# Minibinder variants against Cbei_0205

Target, the uncharacterized protein Cbei_0205 from Clostridium beijerinckii: MDRFNCILNDTEYIYYLKRNKKFEKDRKFCKHNLKHFLDVARIAQLINLEESLGFNKEIIYTTAILHDIGKSLQYENGTPHEISSWEISKEILHNYRYNEEEIEIIKQGILGHRDKKSENFAQLMYRADKLSRLCISCKSIDECNWGDEKKNFKIYY

Starting minibinder, 75 residues: GSRRRISILEFQHLEREYLRQRFGKEAGDLSEAQVRFIKRLFRKYVRGEGDESYFTEEDKRAFLRELHAYLEAQQ

The two are predicted to dock like this:
Amino acid sequence: MDRFNCILNDTEYIYYLKRNKKFEKDRKFCKHNLKHFLDVARIAQLINLEESLGFNKEIIYTTAILHDIGKSLQYENGTPHEISSWEISKEILHNYRYNEEEIEIIKQGILGHRDKKSENFAQLMYRADKLSRLCISCKSIDECNWGDEKKNFKIYY
Amino acid sequence: GSRRRISILEFQHLEREYLRQRFGKEAGDLSEAQVRFIKRLFRKYVRGEGDESYFTEEDKRAFLRELHAYLEAQQ
Repeated sequence: MDRFNCILNDTEYIYYLKRNKKFEKDRKFCKHNLKHFLDVARIAQLINLEESLGFNKEIIYTTAILHDIGKSLQYENGTPHEISSWEISKEILHNYRYNEEEIEIIKQGILGHRDKKSENFAQLMYRADKLSRLCISCKSIDECNWGDEKKNFKIYY
Repeated sequence: GSRRRISILEFQHLEREYLRQRFGKEAGDLSEAQVRFIKRLFRKYVRGEGDESYFTEEDKRAFLRELHAYLEAQQ
């Protein structure tokens, strides 16, 4: 978990985390903040343990905190946030000495976390992201344009 | 020992504290160019490989000196 904590304390990571907060200051829908990222991480690790999937905990947590880090760029210029999140993540992962196999797994998790058809690790991250949504308590649910398959009204973790 | 290594986490804390104390800045107050400069300084001064990455006290002083000069020049 040392590399994961180094990322949380990285100046570039914190810069983009704060940009998400700035662009979402008045957002009435789901926000992309550290609390959300850690919810995804914990849910993914609980699924990983309960289903004996055998994924590494640090890789799950690292993917979770990176998967939406580029959301501010989507607000600013329309670039899909999974692409921007991956672009921001590449150099950060290299700087903290993730190896190429680990980086490929994280890449698939970031790029595939929105895709229901994802397989293996990316499917774990998709499931965890969906299950982290608290639609049961959402004050903007009547204005939400998501289909039912993207919403989550159950708490399992 | 007297020549202890500074871990990456400890160094990151020292950098943030320095920015806050000397310039009144959090990481989110930086420009993209300032963030890139800090990344270049990190690579310039970090020592070791993999799990054994660290800074020395001299590295810390040099890093903070260059960072200070860069940020001062922008005012």

The site was mostly helical, spanning target residues from Asn5 to Lys22 and from Glu91 to Arg97. The binder's first helix lay against target Cys6 and Asn9, while its second ran past target Tyr15, Glu12, Glu91 and Tyr96. All structures and binding effects were computed, not measured. Each mutant was built on and compared with the incumbent, the best design up to that point.

## Gly48Val/Ser53Gln/Lys60Ala

In the binder's strands, Gly48 made a backbone hydrogen bond to target Arg97, which Ser53 grazed. Lys60, in the third helix, had no lasting contact. The predicted verdict was probably destabilizing for binding.

The binder adopted a different pose, with Gln53 against target Ile83, Trp86 and Glu87, and Val48 disengaged. The glutamine may have favored a competing placement, though no swap was isolated.

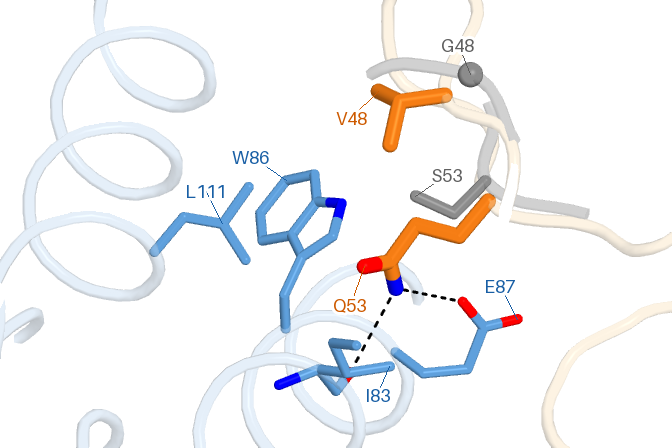
Ser53Gln and Gly48Val with target Ile83, Trp86, Glu87 and Leu111, the old binder overlaid on the new pose (old side chains gray, new ones orange, target residues blue). Here and below, any dashes link polar atoms that lie close in one sampled model; only those that persist from model to model count as bonds in the text.

## Leu9Trp

Leu9, in the binder's first helix, rested against target Asn5, Cys6 and Asn9. The mutant was predicted to perform worse than the incumbent.

No reliable pose emerged. The rigid indole was plausibly too bulky for a space that accommodated leucine.

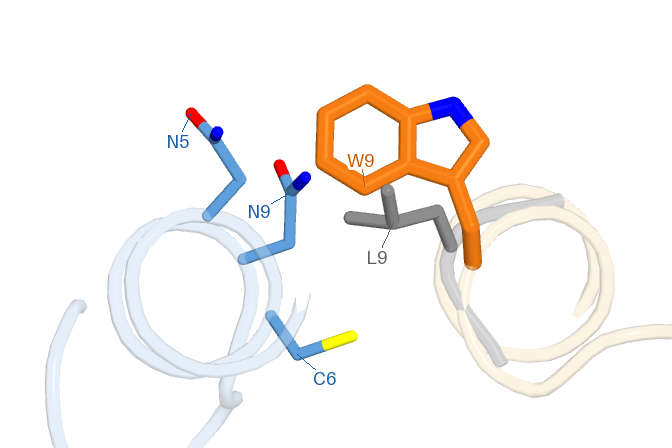
Leu9Trp with target Asn5, Cys6 and Asn9.

## Gly48Val

This swap changed only Gly48, the binder strand residue whose backbone bonded to target Arg97. Affinity was estimated to be higher than the incumbent's, and Val48 was carried forward.

Valine packed against target Arg97, and the backbone hydrogen bond passed to binder Gly50. The added packing apparently outweighed a lost contact between binder Arg16 and target Ile14. The earlier triple mutant had masked this benefit.

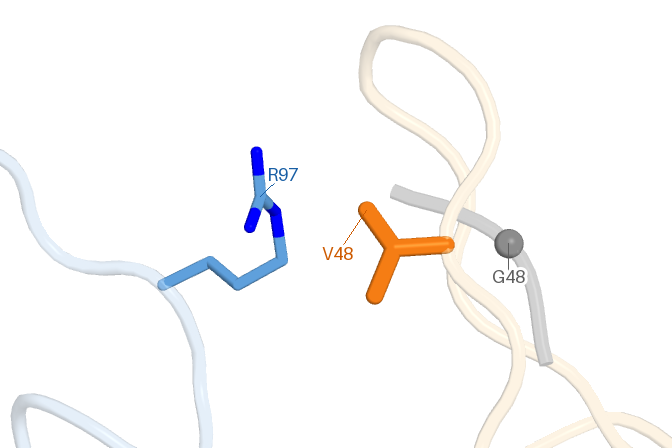
Gly48Val with target Arg97.

## Gln12Tyr/Glu32Gly/Phe42Gln

Binder Gln12, in the first helix, nestled against target Cys6 and Asn9, hydrogen-bonding to the Cys6 backbone and Tyr96. In the second helix, Glu32 brushed target Tyr15 and Tyr16, and Phe42 leaned on target Asn95 and Tyr96. The prediction was that these swaps greatly weakened binding.

Tyr12 kept a bond to target Tyr96 but lost Cys6, while Gly32 and Gln42 made only glancing contacts. Binder Arg16 and Ile38 also lost packing. Breaking the glutamine's bridge was one likely cause.

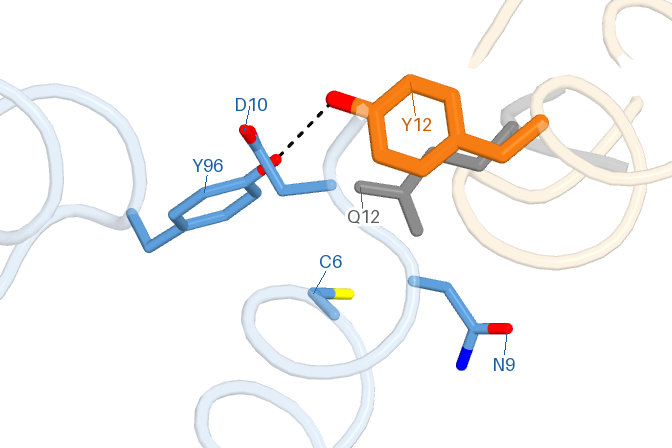
Gln12Tyr with target Cys6, Asn9, Asp10 and Tyr96.

## Gln12Leu

Here binder Gln12, the link between target Cys6 and Tyr96, was swapped alone. The computed verdict was strongly destabilizing for binding.

The binder could not be placed with confidence. Leucine is similar in size but has no side-chain amide, suggesting that this position depended on hydrogen bonding more than on filling space.

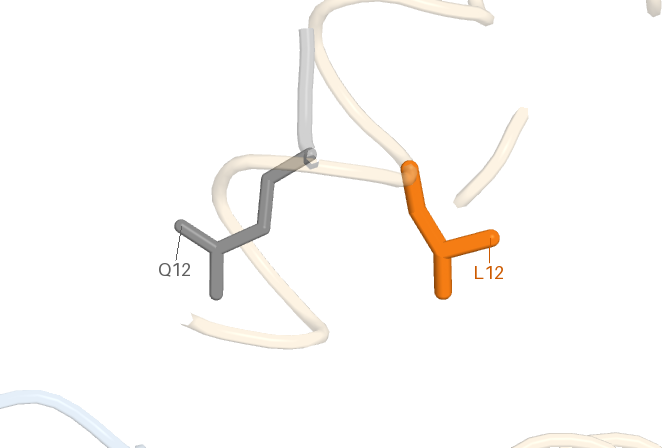
Gln12Leu, with the old binder overlaid on the new pose and no target residue near enough to draw.

## Gln12Ser/Glu15Lys/Val48Asp

Besides the bridging Gln12, this mutant replaced binder Glu15, which hydrogen-bonded to target Thr11, and Val48, which lay against target Arg97. It was predicted to perform far worse than the incumbent.

There was no dependable pose to interpret. Serine was probably too short to bridge, and lysine could not accept a hydrogen bond as glutamate could, but their effects were not separated.

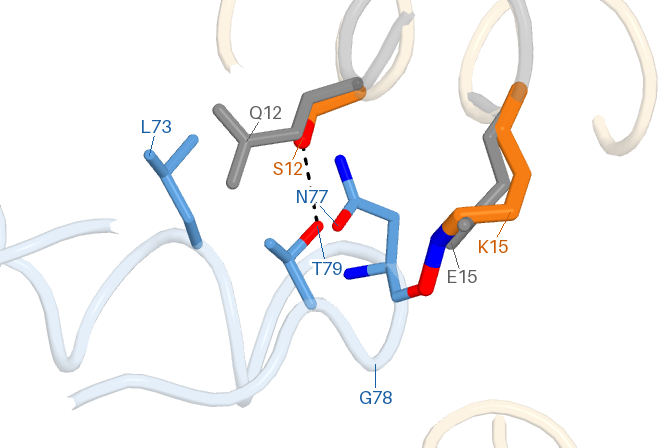
Gln12Ser and Glu15Lys with target Leu73, Asn77, Gly78 and Thr79, the old binder overlaid on the new pose.

## Glu32Trp/Val35Ile/Arg43Tyr

Along the binder's second helix, Glu32 skimmed target Tyr15 and Tyr16, and Val35 sat against target Glu12 and Tyr15. Arg43 formed a salt bridge with target Glu91 and a hydrogen bond with Asn95. Estimated affinity fell far below the incumbent's.

Trp32 and Ile35 added local packing, while Tyr43 kept target Asn95 but gave up the salt bridge. Binder Leu9, Ile38 and Val48 all lost contacts, so the extra bulk may have disturbed the fit elsewhere.

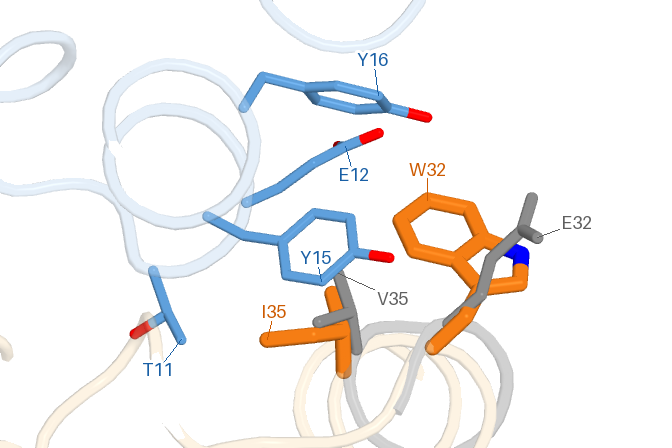
Val35Ile and Glu32Trp with target Thr11, Glu12, Tyr15 and Tyr16.

## Gly50Glu

Gly50, in a binder loop, hydrogen-bonded to target Arg97 through its backbone. The swap was predicted to weaken binding severely.

No convincing pose was found, even though an acid might seem a natural partner for arginine. The loop perhaps preferred a backbone shape that glycine adopted more easily.

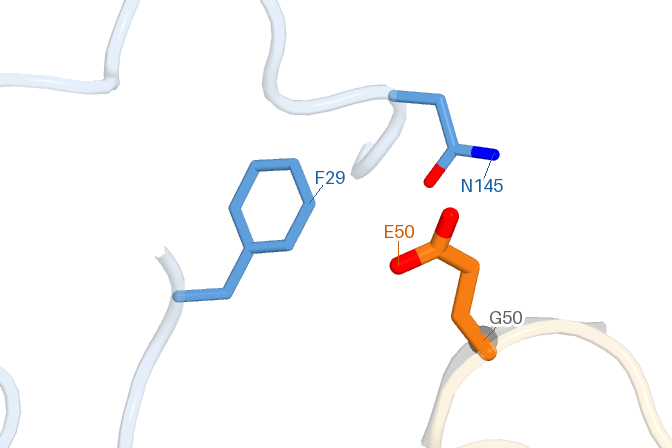
Gly50Glu with target Phe29 and Asn145, the old binder overlaid on the new pose.

## Gln12Lys/Arg16Gln/Val48Gln

Binder Gln12 linked target Cys6 and Tyr96. One turn along, Arg16 bonded to the backbone and side chain of target Asn9, while binder Val48 covered target Arg97. The change was modelled as strongly destabilizing for binding.

Lys12 merely rested on target Tyr96. Gln16 bonded to target Asn9 and Thr11, and Gln48 to target Arg97, but binder Gly50 lost its bond. The new polar contacts seemingly could not replace those lost at position 12.

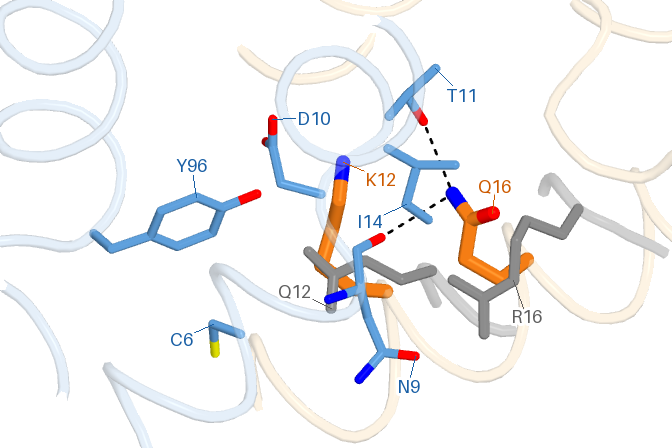
Arg16Gln and Gln12Lys with target Cys6, Asn9, Asp10, Thr11, Ile14 and Tyr96.

## Lys39Thr/Phe42Ile/Val48Asp

Binder Lys39, in the second helix, formed salt bridges with target Glu12 and Glu91. Phe42 contacted target Asn95 and Tyr96, and Val48 contacted target Arg97. The mutant performed far worse than the incumbent in the prediction.

Its placement was uncertain. Removing a positive charge beside an acidic patch was a plausible cause, as was losing the valine's packing.

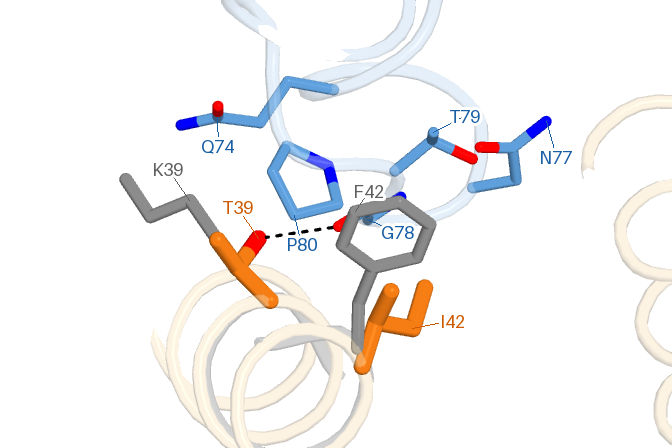
Lys39Thr and Phe42Ile with target Gln74, Asn77, Gly78, Thr79 and Pro80, the old binder overlaid on the new pose.

## Glu26Gln/Phe42Glu/Arg43His

Binder loop residue Glu26 just reached target Lys18. Phe42 lay on target Asn95 and Tyr96, and Arg43 bonded to target Glu91 and Asn95. Affinity was estimated to be slightly higher, and all three swaps entered the incumbent.

Gln26 had no stable contact, His43 grazed target Asn95, and Glu42 sat near the like charge of target Asp10. Binder Lys39 exchanged its salt bridges for one with Asp10, and Val35 gained target Thr11, while Val48 lost its packing. These contacts did not readily explain the small gain.

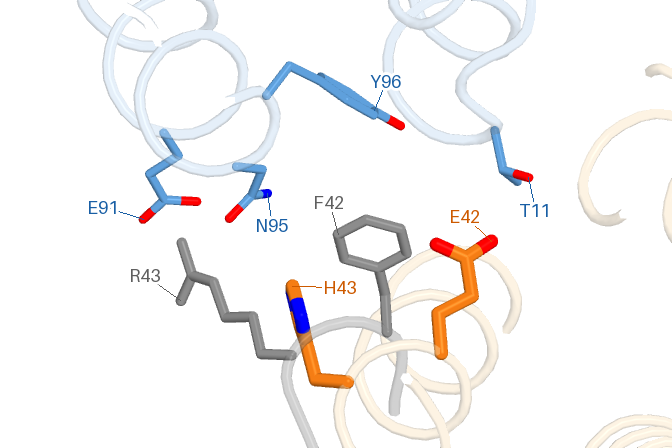
Arg43His and Phe42Glu with target Thr11, Glu91, Asn95 and Tyr96.

## Ser31Tyr/Glu32Lys/Glu52Gln

At the start of the binder's second helix, Glu32 now packed against target Tyr15, which the adjacent loop residue Ser31 touched lightly. Binder Glu52, in a strand, had no regular partner. Binding was predicted to weaken greatly.

The pose was unresolved. Crowding or charge reversal beside target Tyr15 could have been responsible, but neither was tested alone.

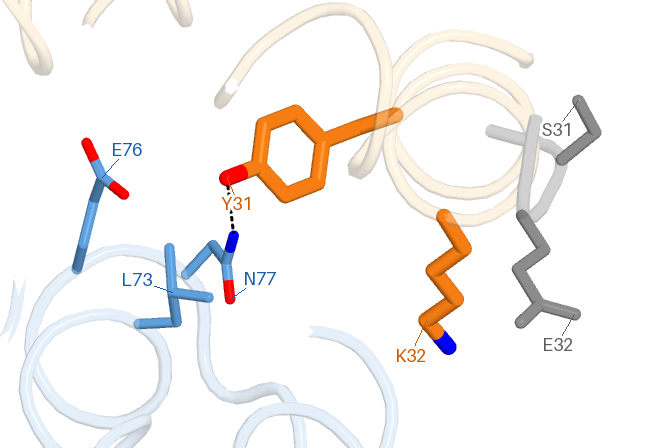
Ser31Tyr and Glu32Lys with target Leu73, Glu76 and Asn77, the old binder overlaid on the new pose.

## Ile8Val/Lys39Arg/Gly50Glu

Binder Ile8, in the first helix, lay against target Cys6. Lys39 paired with target Asp10 and touched Glu12, and Gly50 now only grazed target Arg97. The predicted verdict was destabilizing for binding.

Val8 kept its contact, Arg39 formed salt bridges with target Asp10, Glu12 and Glu91, and the Glu50 backbone bonded to target Arg97. The contacts left the decline unexplained, although Gly50Glu was a suspect given its result alone.

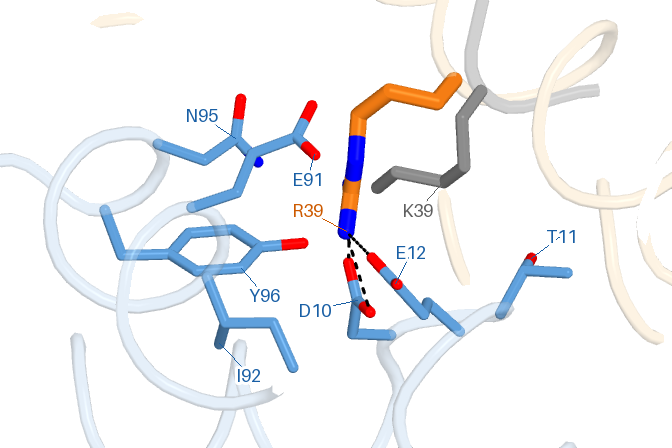
Lys39Arg with target Asp10, Glu12, Glu91, Asn95 and their neighbors.

## Arg16Leu/Lys39Arg/Glu52Arg

Binder Arg16 hydrogen-bonded to target Asn9, Lys39 paired with target Asp10, and binder Glu52 made no consistent contact. The mutant was predicted to perform on par with the incumbent, which was retained.

Leu16 packed against target Asn9 and Ile14, Arg39 paired with target Asp10 and Glu12, and Arg52 stayed unengaged. New contacts, including one from binder Gln26 to target Lys18, may have offset the lost hydrogen bond.

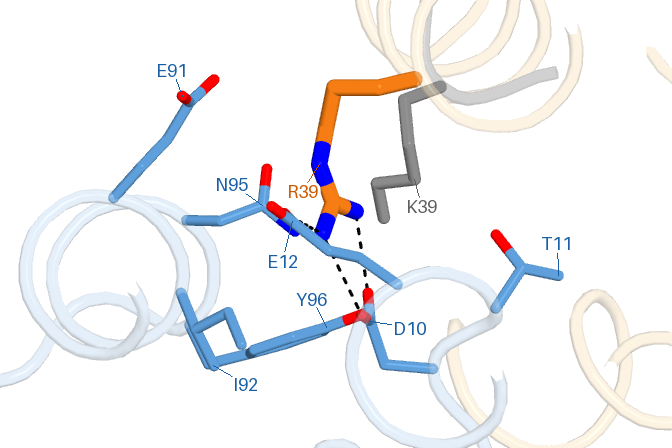
Lys39Arg amid target Asp10, Thr11, Glu12, Glu91, Ile92, Asn95 and Tyr96.

## Glu15Ser/Ser31Val/Asp51Tyr

Binder Glu15 hydrogen-bonded to target Thr11, while loop residues Ser31 and Asp51 brushed target Tyr15 and Arg97, respectively. Estimated affinity was far lower than the incumbent's.

No trustworthy pose resulted. Serine may have been too short to reach the threonine. Both mutants lacking Glu15 fared badly, although each carried other swaps.

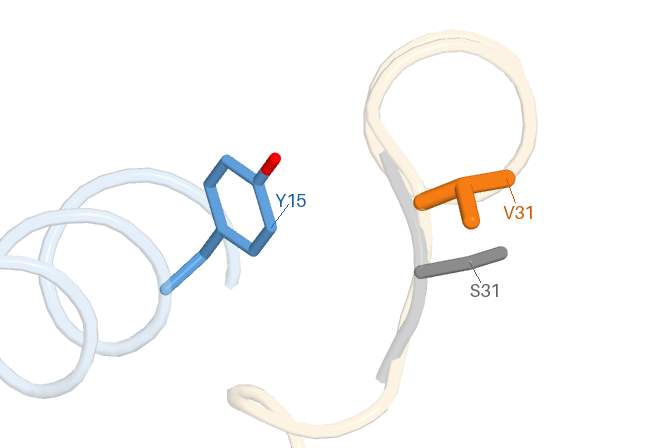
Ser31Val with target Tyr15.

## Ala27Val/Glu32Leu/His43Arg

Binder loop residue Ala27 had no persistent contact in the incumbent. Glu32 rested on target Tyr15, and His43 scarcely reached target Asn95. The swaps were predicted to strengthen binding, and the mutant became the incumbent.

Val27 packed against target Thr11, Ile14 and Tyr15, and Leu32 against target Tyr15 and Tyr16. The restored Arg43 regained its salt bridge to target Glu91. Binder Gln26 and the Gly28 backbone also bonded to target Lys18 and Lys22, respectively. Nonpolar coverage and charge pairing could both have contributed.

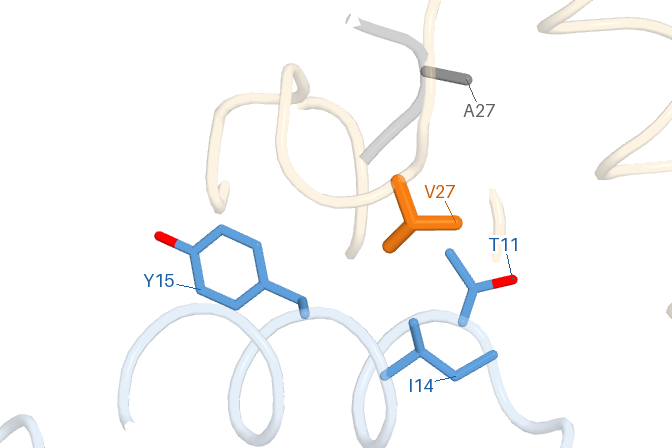
Ala27Val with target Thr11, Ile14 and Tyr15, the old binder overlaid on the new pose.

## The top-ranked design and what the target favored

The best design of the series was: GSRRRISILEFQHLEREYLRQRFGKQVGDLSLAQVRFIKRLERKYVRVEGDESYFTEEDKRAFLRELHAYLEAQQ

It differed from the start by Glu26Gln/Ala27Val/Glu32Leu/Phe42Glu/Gly48Val. Its predicted binding was far better, and its interface was modelled with confidence.

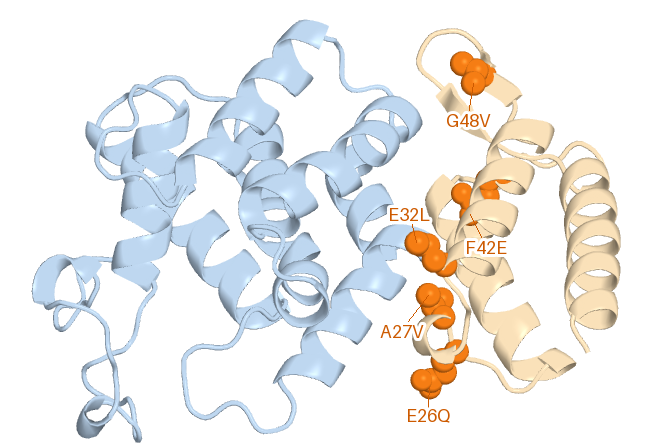
The final complex, with the target pale blue, the binder pale orange and side chains that differ from the start as orange spheres.

On the binder's first helix, the predictions favored glutamine at position 12, bridging the target's Cys6 backbone and Tyr96. Every mutant that replaced it ranked far lower. Around it, the preferred set was aliphatic Ile8 and Leu9, with Glu15 bonding to target Thr11. Binder Arg16 engaged target Asn9, though leucine was tolerated there in one combination.

Over target Thr11, Ile14, Tyr15 and Tyr16, the predictions favored moderately sized nonpolar side chains: binder Val27, Leu32, Val35 and Ile38. Positive charges at binder positions 39 and 43 suited target Asp10 and Glu91, while position 42 did not require an aromatic ring. These preferences were inferred from contacts and combined swaps. Single swaps supported Val48 and Gly50 near target Arg97, although the valine's packing did not persist in the final model.

The predictions argued most directly against tryptophan at binder position 9, loss of the amide at 12 and glutamate at 50. Extra bulk or additional salt bridges did not by themselves ensure better predicted binding.